User: The target is a BON domain-containing protein from Kribbella.

Target sequence: MTTRRLMMSDEQLQGAVNTAIFFDRTVDSVAIVAEVDGGVVTLRGTVGSDREKEQTEHDVLRVDGVTAVHNELVVTALDAATRDDADLRGAVLQALALEDGVPESVDANVVDGWVTLRGTATHDQCDRAEAVVTRLEAVKGVTNDVQVVA

Starting minibinder: SNMTREELKEELTEEIAPLVIITAKRQAESFNKKEKSSSFKLRKEYQEQIASYELQLYILKQIWLEIMQ

The two are predicted to dock like this:
Amino acid sequence: MTTRRLMMSDEQLQGAVNTAIFFDRTVDSVAIVAEVDGGVVTLRGTVGSDREKEQTEHDVLRVDGVTAVHNELVVTALDAATRDDADLRGAVLQALALEDGVPESVDANVVDGWVTLRGTATHDQCDRAEAVVTRLEAVKGVTNDVQVVA
Amino acid sequence: SNMTREELKEELTEEIAPLVIITAKRQAESFNKKEKSSSFKLRKEYQEQIASYELQLYILKQIWLEIMQ
């Protein structure tokens, strides 16, 4: 019941923040830099969409010991089609995460409305992932590169 | 005795986490050094370090996604 449990060092908090951002498969940016000063986290760098900018902030706010987030992430200066692809990728990953029977390791990439699925899954899981994605209105096509395993 | 698949995923994720922490820390250090530098040569060197750390994080992410299958 000491203040130590509530007062992580900035280095410890830096580590927790970095892992929280990294282990969110819905944020596809390795260009995010987090800096911690006294429980306040400043996010800098770039992300591919407004959804990812907001999701990163939410991930950091969930870390025990974070008191505030200054979100300075820049959404890349992309044309509307590229921004739409980044938003669609987020929607695809959210739909996959909500679908029972699709493993969390299934990842998606989106180019011009075309979704490429990757990862490994059973035959049924692979079919479910593809079905979920093809039902999304903005998806123009799906390439299913998921490797089928037992 | 046999580990469950979920226990294995957790153990391997725990092995990756320290690598993520140190790599992300180094990336942030290089980012801050670049921000503070007015030398073109040094800014270029720091940008190359940042790009290298981005690649390392990308590779770790691909390994992690494979584990989570």

Advisor: All structures and binding outcomes discussed here are computed predictions, not measurements.

User: The first step changes binder glutamate 54 to isoleucine. Glu54, in helix 2, rests against target Val30 and Ala31. Is the interaction likely to be reinforced?

Advisor: No, it is predicted to be greatly undermined, so the starting design remains the parent. The variant has no reliable placement on the target, leaving no contacts to explain why.

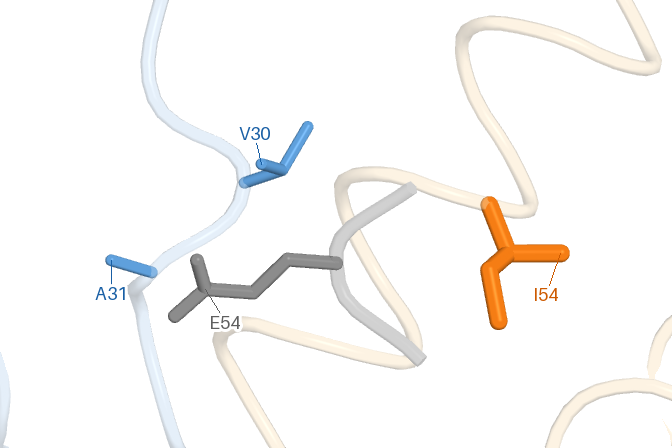
Glutamate 54 to isoleucine, overlaid on the parent's pose near target Val30 and Ala31, with the old side chain gray, the new one orange and target residues blue. Only one of the repeated predictions is pictured each time, with dashes for its possible hydrogen bonds; the text goes by what most predictions agree on, which may be fewer bonds.

User: Is binding gained or reduced with threonine 13 to glutamate plus leucine 60 to phenylalanine? Thr13, in helix 1, touches target Phe23, and Leu60, in helix 2, touches target Phe22.

Advisor: Neither; predicted binding is about unchanged, and the parent stays. Both new residues keep those partners, while target Phe22 gains binder Ile16 and loses Leu57. These positions appear to have some room for larger side chains.

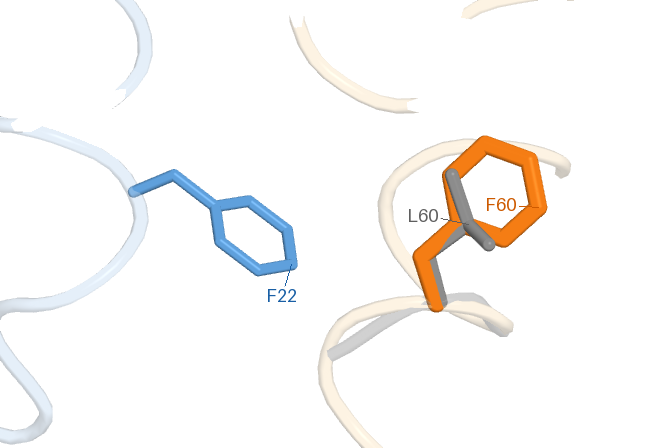
Leucine 60 to phenylalanine beside target Phe22.

User: Binder Ala17 lies against target Phe23, and Met68 has no stable contact. If alanine 17 to phenylalanine and methionine 68 to asparagine were the only differences, would binding remain the same?

Advisor: No, it is predicted to fall sharply, and both are dropped. Phe17 still meets target Phe23, and Asn68 has no lasting partner. Binder Thr13 loses Phe23, while Ile59 picks up target Gln94. The new ring may crowd the interface, though the pair doesn't isolate it.

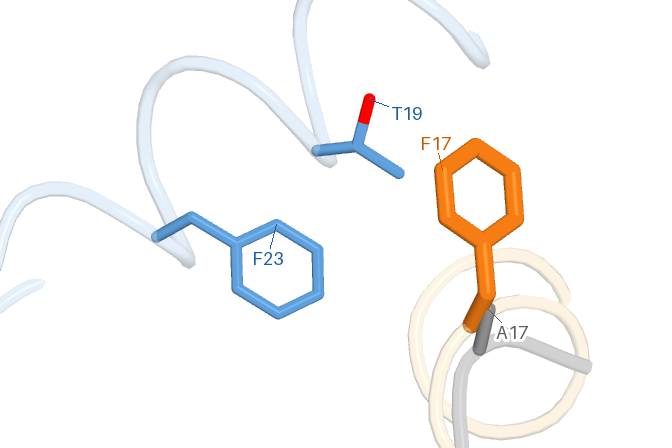
Alanine 17 to phenylalanine near target Thr19 and Phe23.

User: Does alanine 17 to leucine alone, at that same Phe23 contact, favor or disfavor binding?

Advisor: It strongly disfavors predicted binding and is discarded. Leu17 reaches target Thr19 as well as Phe23, but binder Ile21 loses Thr19. Both larger residues fare badly, suggesting that this spot needs a small side chain.

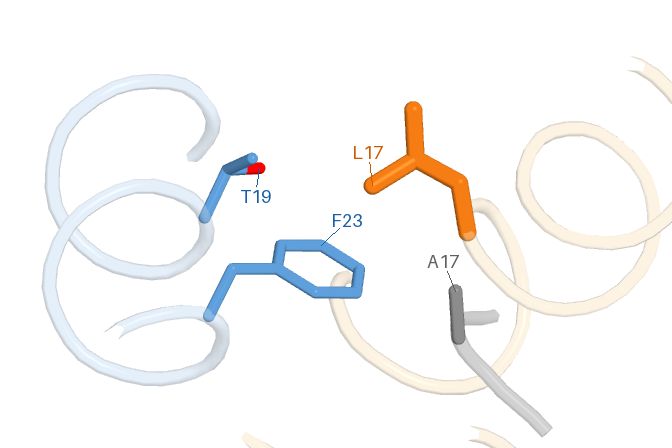
Alanine 17 to leucine near target Thr19 and Phe23.

User: Binder Phe40, in helix 2, makes no persistent target contact. Does phenylalanine 40 to lysine disrupt the association?

Advisor: No, the modelled association is essentially unaffected, and the parent stays. Lys40 also sits clear of the target, which probably explains why the charge matters little.

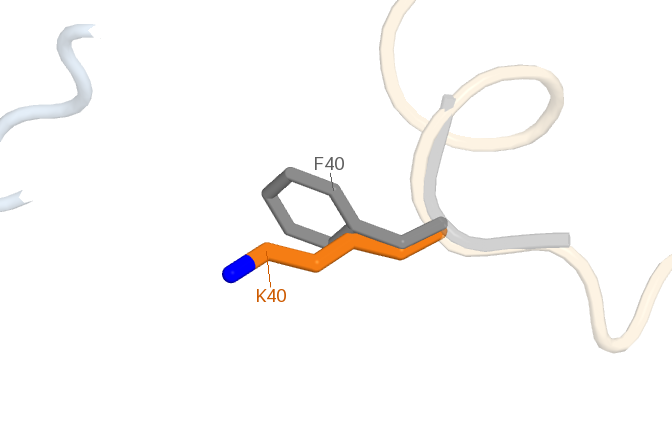
Phenylalanine 40 to lysine, with no target residue close enough to draw.

User: Binder Val20, in helix 1, presses on target Phe22. With valine 20 to isoleucine, is binding less or more avid?

Advisor: Less avid, by prediction, so Val20 stays. Ile20 touches both target Phe22 and Phe23, but binder Ala17 loses Phe23. Even one extra carbon may displace a neighbor from this snug patch.

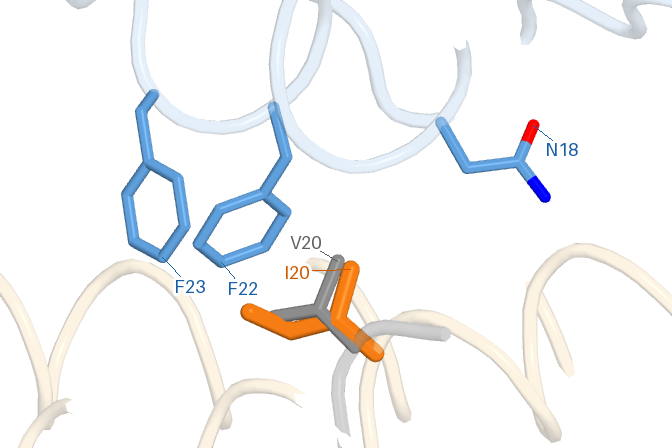
Valine 20 to isoleucine near target Asn18, Phe22 and Phe23.

User: Binder Ala28, in helix 1, only grazes target Val33 and Ala34. Is alanine 28 to isoleucine likely to reinforce the interaction?

Advisor: No, it is expected to undermine it severely, and the parent stays. No dependable bound arrangement emerges. The gap between helix and target strand may be too narrow for a branched side chain.

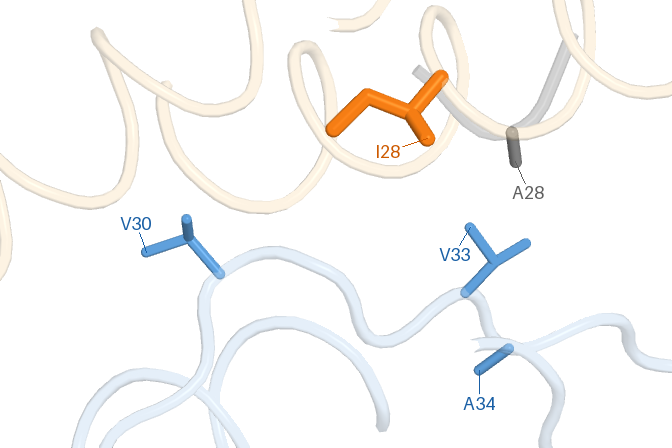
Alanine 28 to isoleucine, overlaid on the parent's pose near target Val30, Val33 and Ala34.

User: Binder Gln27 hydrogen-bonds to the backbone of target Val30 and touches Val33, while Glu54 meets target Val30 and Ala31. Is binding gained or reduced with glutamine 27 to leucine plus glutamate 54 to glutamine?

Advisor: Neither; computed binding is about level, so the parent stays. Leu27 keeps Val33 without the hydrogen bond, and Gln54 only brushes Val30 and Ala31. That bond seems dispensable, perhaps because leucine suits the nonpolar valine.

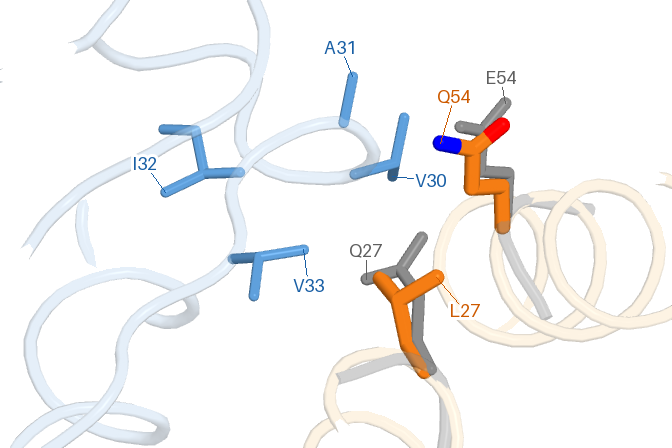
Glutamine 27 to leucine and glutamate 54 to glutamine near target Val30, Ala31, Ile32 and Val33.

User: Binder Pro18, in helix 1, has no regular target contact. With only proline 18 to glutamine, would binding remain the same?

Advisor: No, it is predicted to increase, and this becomes the parent. Gln18 has no stable contact either. Target Phe22 trades binder Leu57 for Ile16, but that also happened earlier without benefit. Proline lacks the backbone hydrogen that helices use for bonding, so replacing it plausibly steadies the helix.

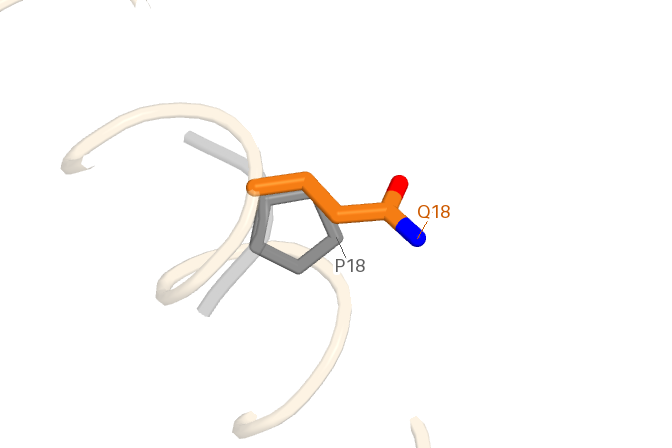
Proline 18 to glutamine, with no target residue close enough to draw.

User: Binder Phe31 now covers target Val33, Arg44 and Gly45, and Leu57 touches target Val30. Does phenylalanine 31 to methionine with leucine 57 to valine favor or disfavor binding?

Advisor: The pair disfavors predicted binding and is dropped. Met31 keeps Val33 and Arg44 but loses Gly45, while Val57 touches Phe22 and Val30. Binder Ala28 gains target Glu35, and binder Tyr58 gains Val30. Losing the broad aromatic face may hurt, but either substitution could be responsible.

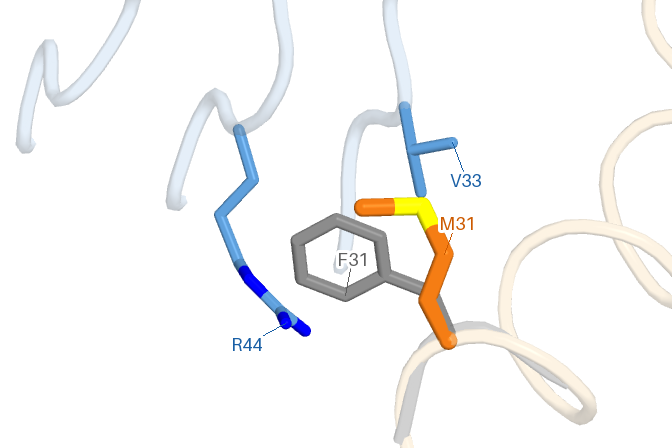
Phenylalanine 31 to methionine near target Val33 and Arg44.

User: Binder Val20 sits against target Thr19 and Phe22, and Ala28 skims target Gln14, Val33, Ala34 and Glu35. Does valine 20 to lysine with alanine 28 to leucine disrupt the association?

Advisor: Yes, the predicted association is badly disrupted, with no trustworthy pose, and the parent stays. Enlarging either position has already hurt, so crowding is plausible at both. Lysine also brings charge to a largely nonpolar patch.

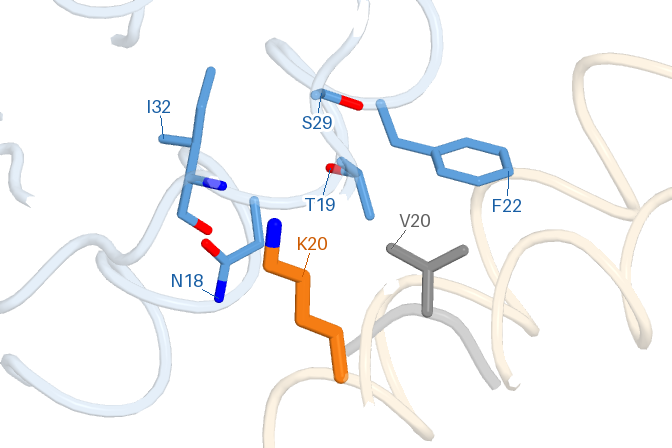
Valine 20 to lysine, overlaid on the parent's pose near target Asn18, Thr19, Phe22, Ser29 and Ile32.

User: Binder Met68, at the end of helix 2, lightly touches target Glu104 and Ser105. Does methionine 68 to glutamine make binding less or more avid?

Advisor: It is about equally avid in the prediction, so Met68 stays. Gln68 holds no lasting contact, suggesting that those light touches contribute little.

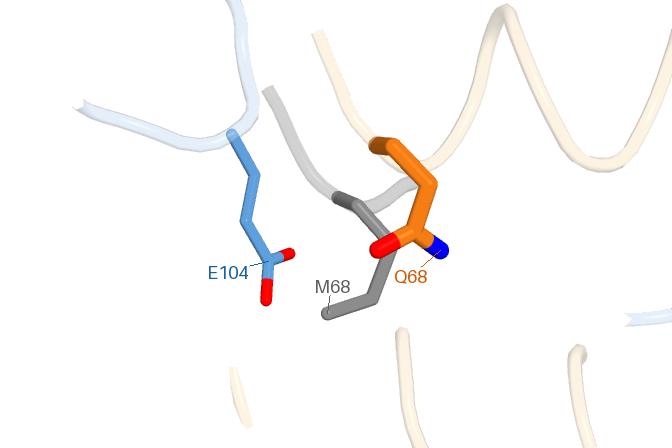
Methionine 68 to glutamine near target Glu104.

User: The binder's last residue, Gln69, just reaches target Ser105 and Thr120. Is glutamine 69 to serine likely to reinforce the interaction?

Advisor: No, it is likely left as is, and so is the parent. Ser69 has no stable partner in the model, consistent with a tail that adds little.

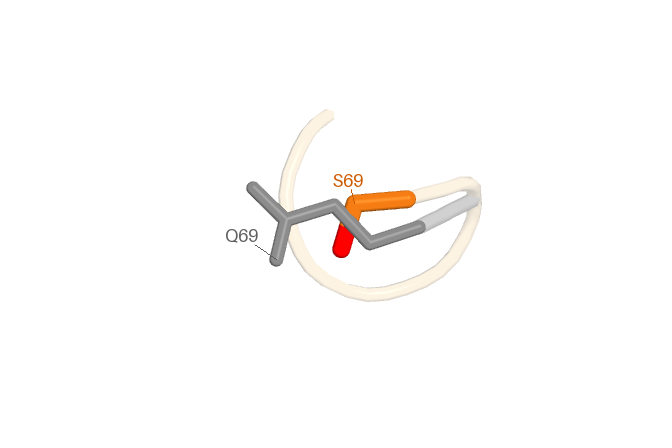
Glutamine 69 to serine, with no target residue close enough to draw.

User: Binder Gln27 still bonds to the target's Val30 backbone and touches Val33, and Glu54 still meets Val30 and Ala31. Is binding gained or reduced with glutamine 27 to leucine plus glutamate 54 to isoleucine?

Advisor: Gained, in the prediction, and this becomes the parent. Leu27 rests on Val33 without the hydrogen bond, Ile54 rests on Ala31, and binder Lys61 gains a bond to the target's Asp24 backbone. Two nonpolar side chains may suit this hydrophobic stretch together. Ile54 alone fared badly and Leu27 with Gln54 was neutral, but both of those variants had Pro18, so the credit cannot be divided.

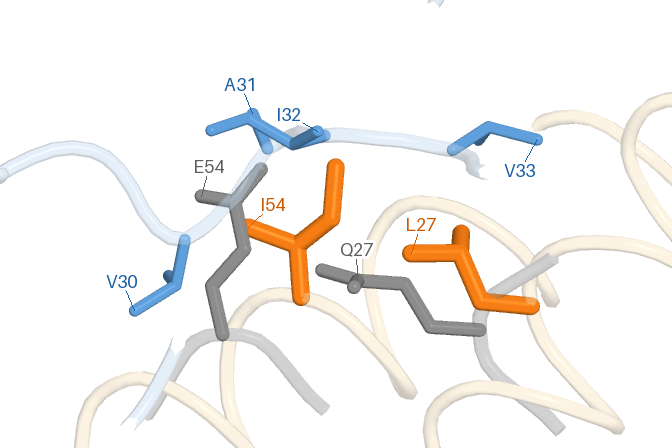
Glutamine 27 to leucine and glutamate 54 to isoleucine near target Val30, Ala31, Ile32 and Val33.

User: The binder's Glu35, in helix 1, has only a glancing contact with target Arg44. With only glutamate 35 to aspartate, would binding remain the same?

Advisor: Yes, predicted binding stays about the same, and the parent is kept. The shorter Asp35 has no consistent contact, so that charge pairing probably matters little.

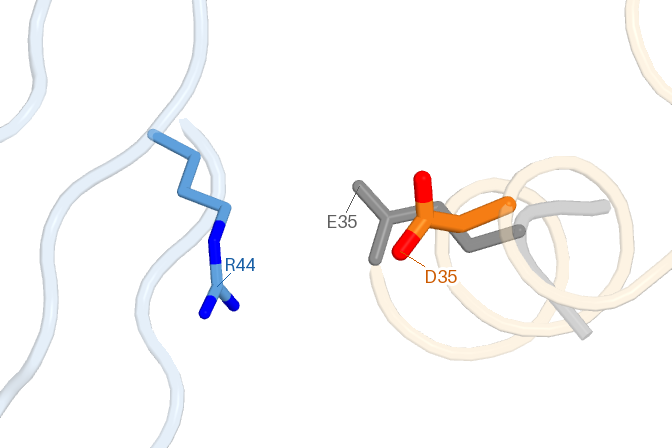
Glutamate 35 to aspartate near target Arg44.

User: Binder Ile16, in helix 1, lies against target Phe22 and Phe23. Does isoleucine 16 to glutamine favor or disfavor binding?

Advisor: It heavily disfavors computed binding, so Ile16 stays. Gln16 holds neither ring, and the binder shifts position. A polar amide is probably a poor replacement for hydrocarbon against these aromatic residues.

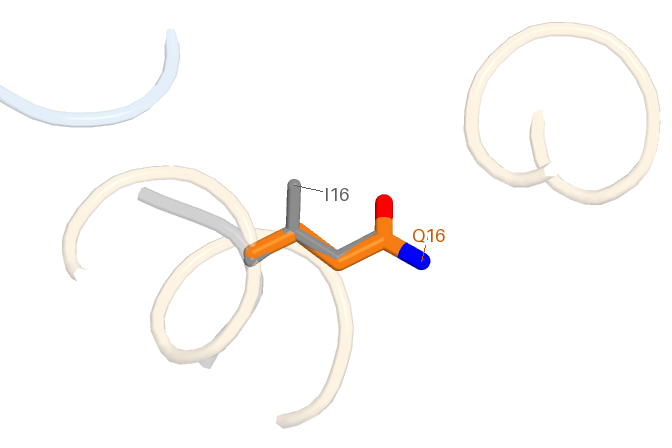
Isoleucine 16 to glutamine, with no target residue close enough to draw.

User: Binder Lys61, in helix 2, hydrogen-bonds to the backbone of target Phe22, Asp24 and Val27, and also leans on Phe22. Does lysine 61 to isoleucine disrupt the association?

Advisor: Yes, severely in the prediction, and Lys61 stays. The variant finds no convincing pose. Isoleucine cannot donate side-chain hydrogen bonds to the target's backbone carbonyls, which likely removes an anchor.

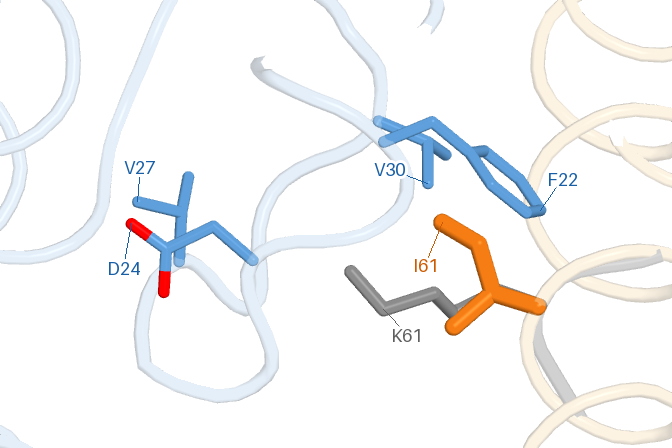
Lysine 61 to isoleucine, overlaid on the parent's pose near target Phe22, Asp24, Val27 and Val30.

User: Binder Asn32 hydrogen-bonds to target Glu35, and Leu65 rests on target Arg25. With asparagine 32 to lysine and leucine 65 to arginine, is binding less or more avid?

Advisor: About equally avid, as modelled, so the parent stays. Arg65 forms a salt bridge with target Asp28, but Lys32 scarcely reaches target Glu35. The binder's own Glu35 comes close to that like-charged residue, and Lys61 loses its Asp24 bond. Gains and losses may cancel.

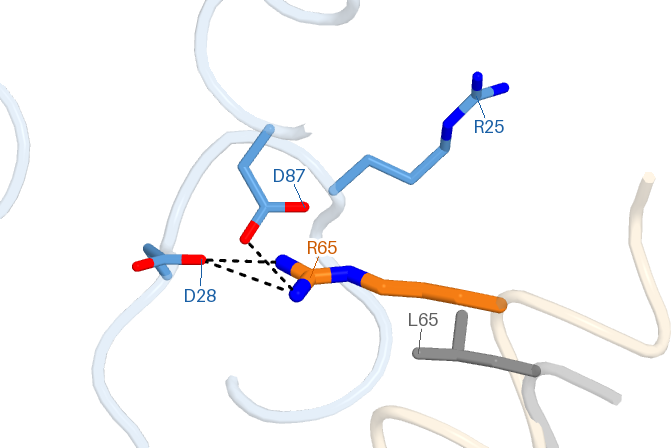
Leucine 65 to arginine near target Arg25, Asp28 and Asp87.

User: Which design is best overall?

Advisor: The one carrying proline 18 to glutamine, glutamine 27 to leucine and glutamate 54 to isoleucine. It is predicted to bind far better than the start, with a confidently modelled interface.

Final sequence: SNMTREELKEELTEEIAQLVIITAKRLAESFNKKEKSSSFKLRKEYQEQIASYILQLYILKQIWLEIMQ

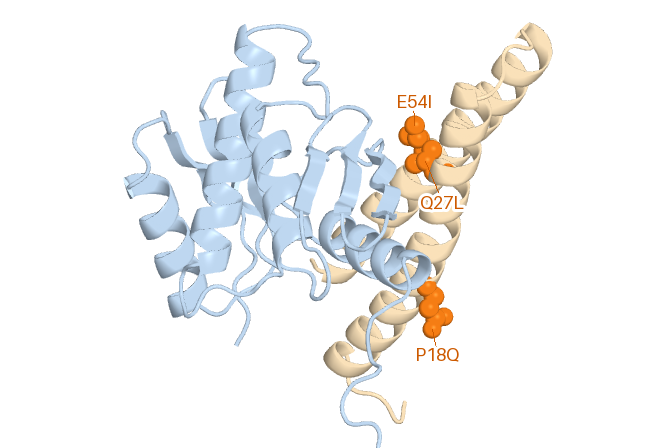
The final complex, with the target pale blue, the binder pale orange and the changed side chains as orange spheres.

User: What does this target want from a binder?

Advisor: The predictions favor close nonpolar packing around target Phe22 and Phe23, supplied by binder Ile16, a small Ala17 and Val20, alongside Thr13, Leu60 and Trp64. They also favor Lys61 bonding to the neighboring target backbone.

Along target Val30 to Val33, they favor Leu27 and Ile54 together, with Phe31 and Leu57 retained, and in helix 1 they prefer glutamine to proline at 18. Binder Ile21 on target Gly15 and Thr19, Ala24 on target Asn18, and the salt bridge from Lys25 to target Glu11 persist but are untested.

The predictions argue against extra bulk at binder positions 17, 20 and 28, a polar residue at 16, and losing the hydrogen-bond donor at 61. The substitutions tried singly at 35, 40, 68 and 69 make little predicted difference.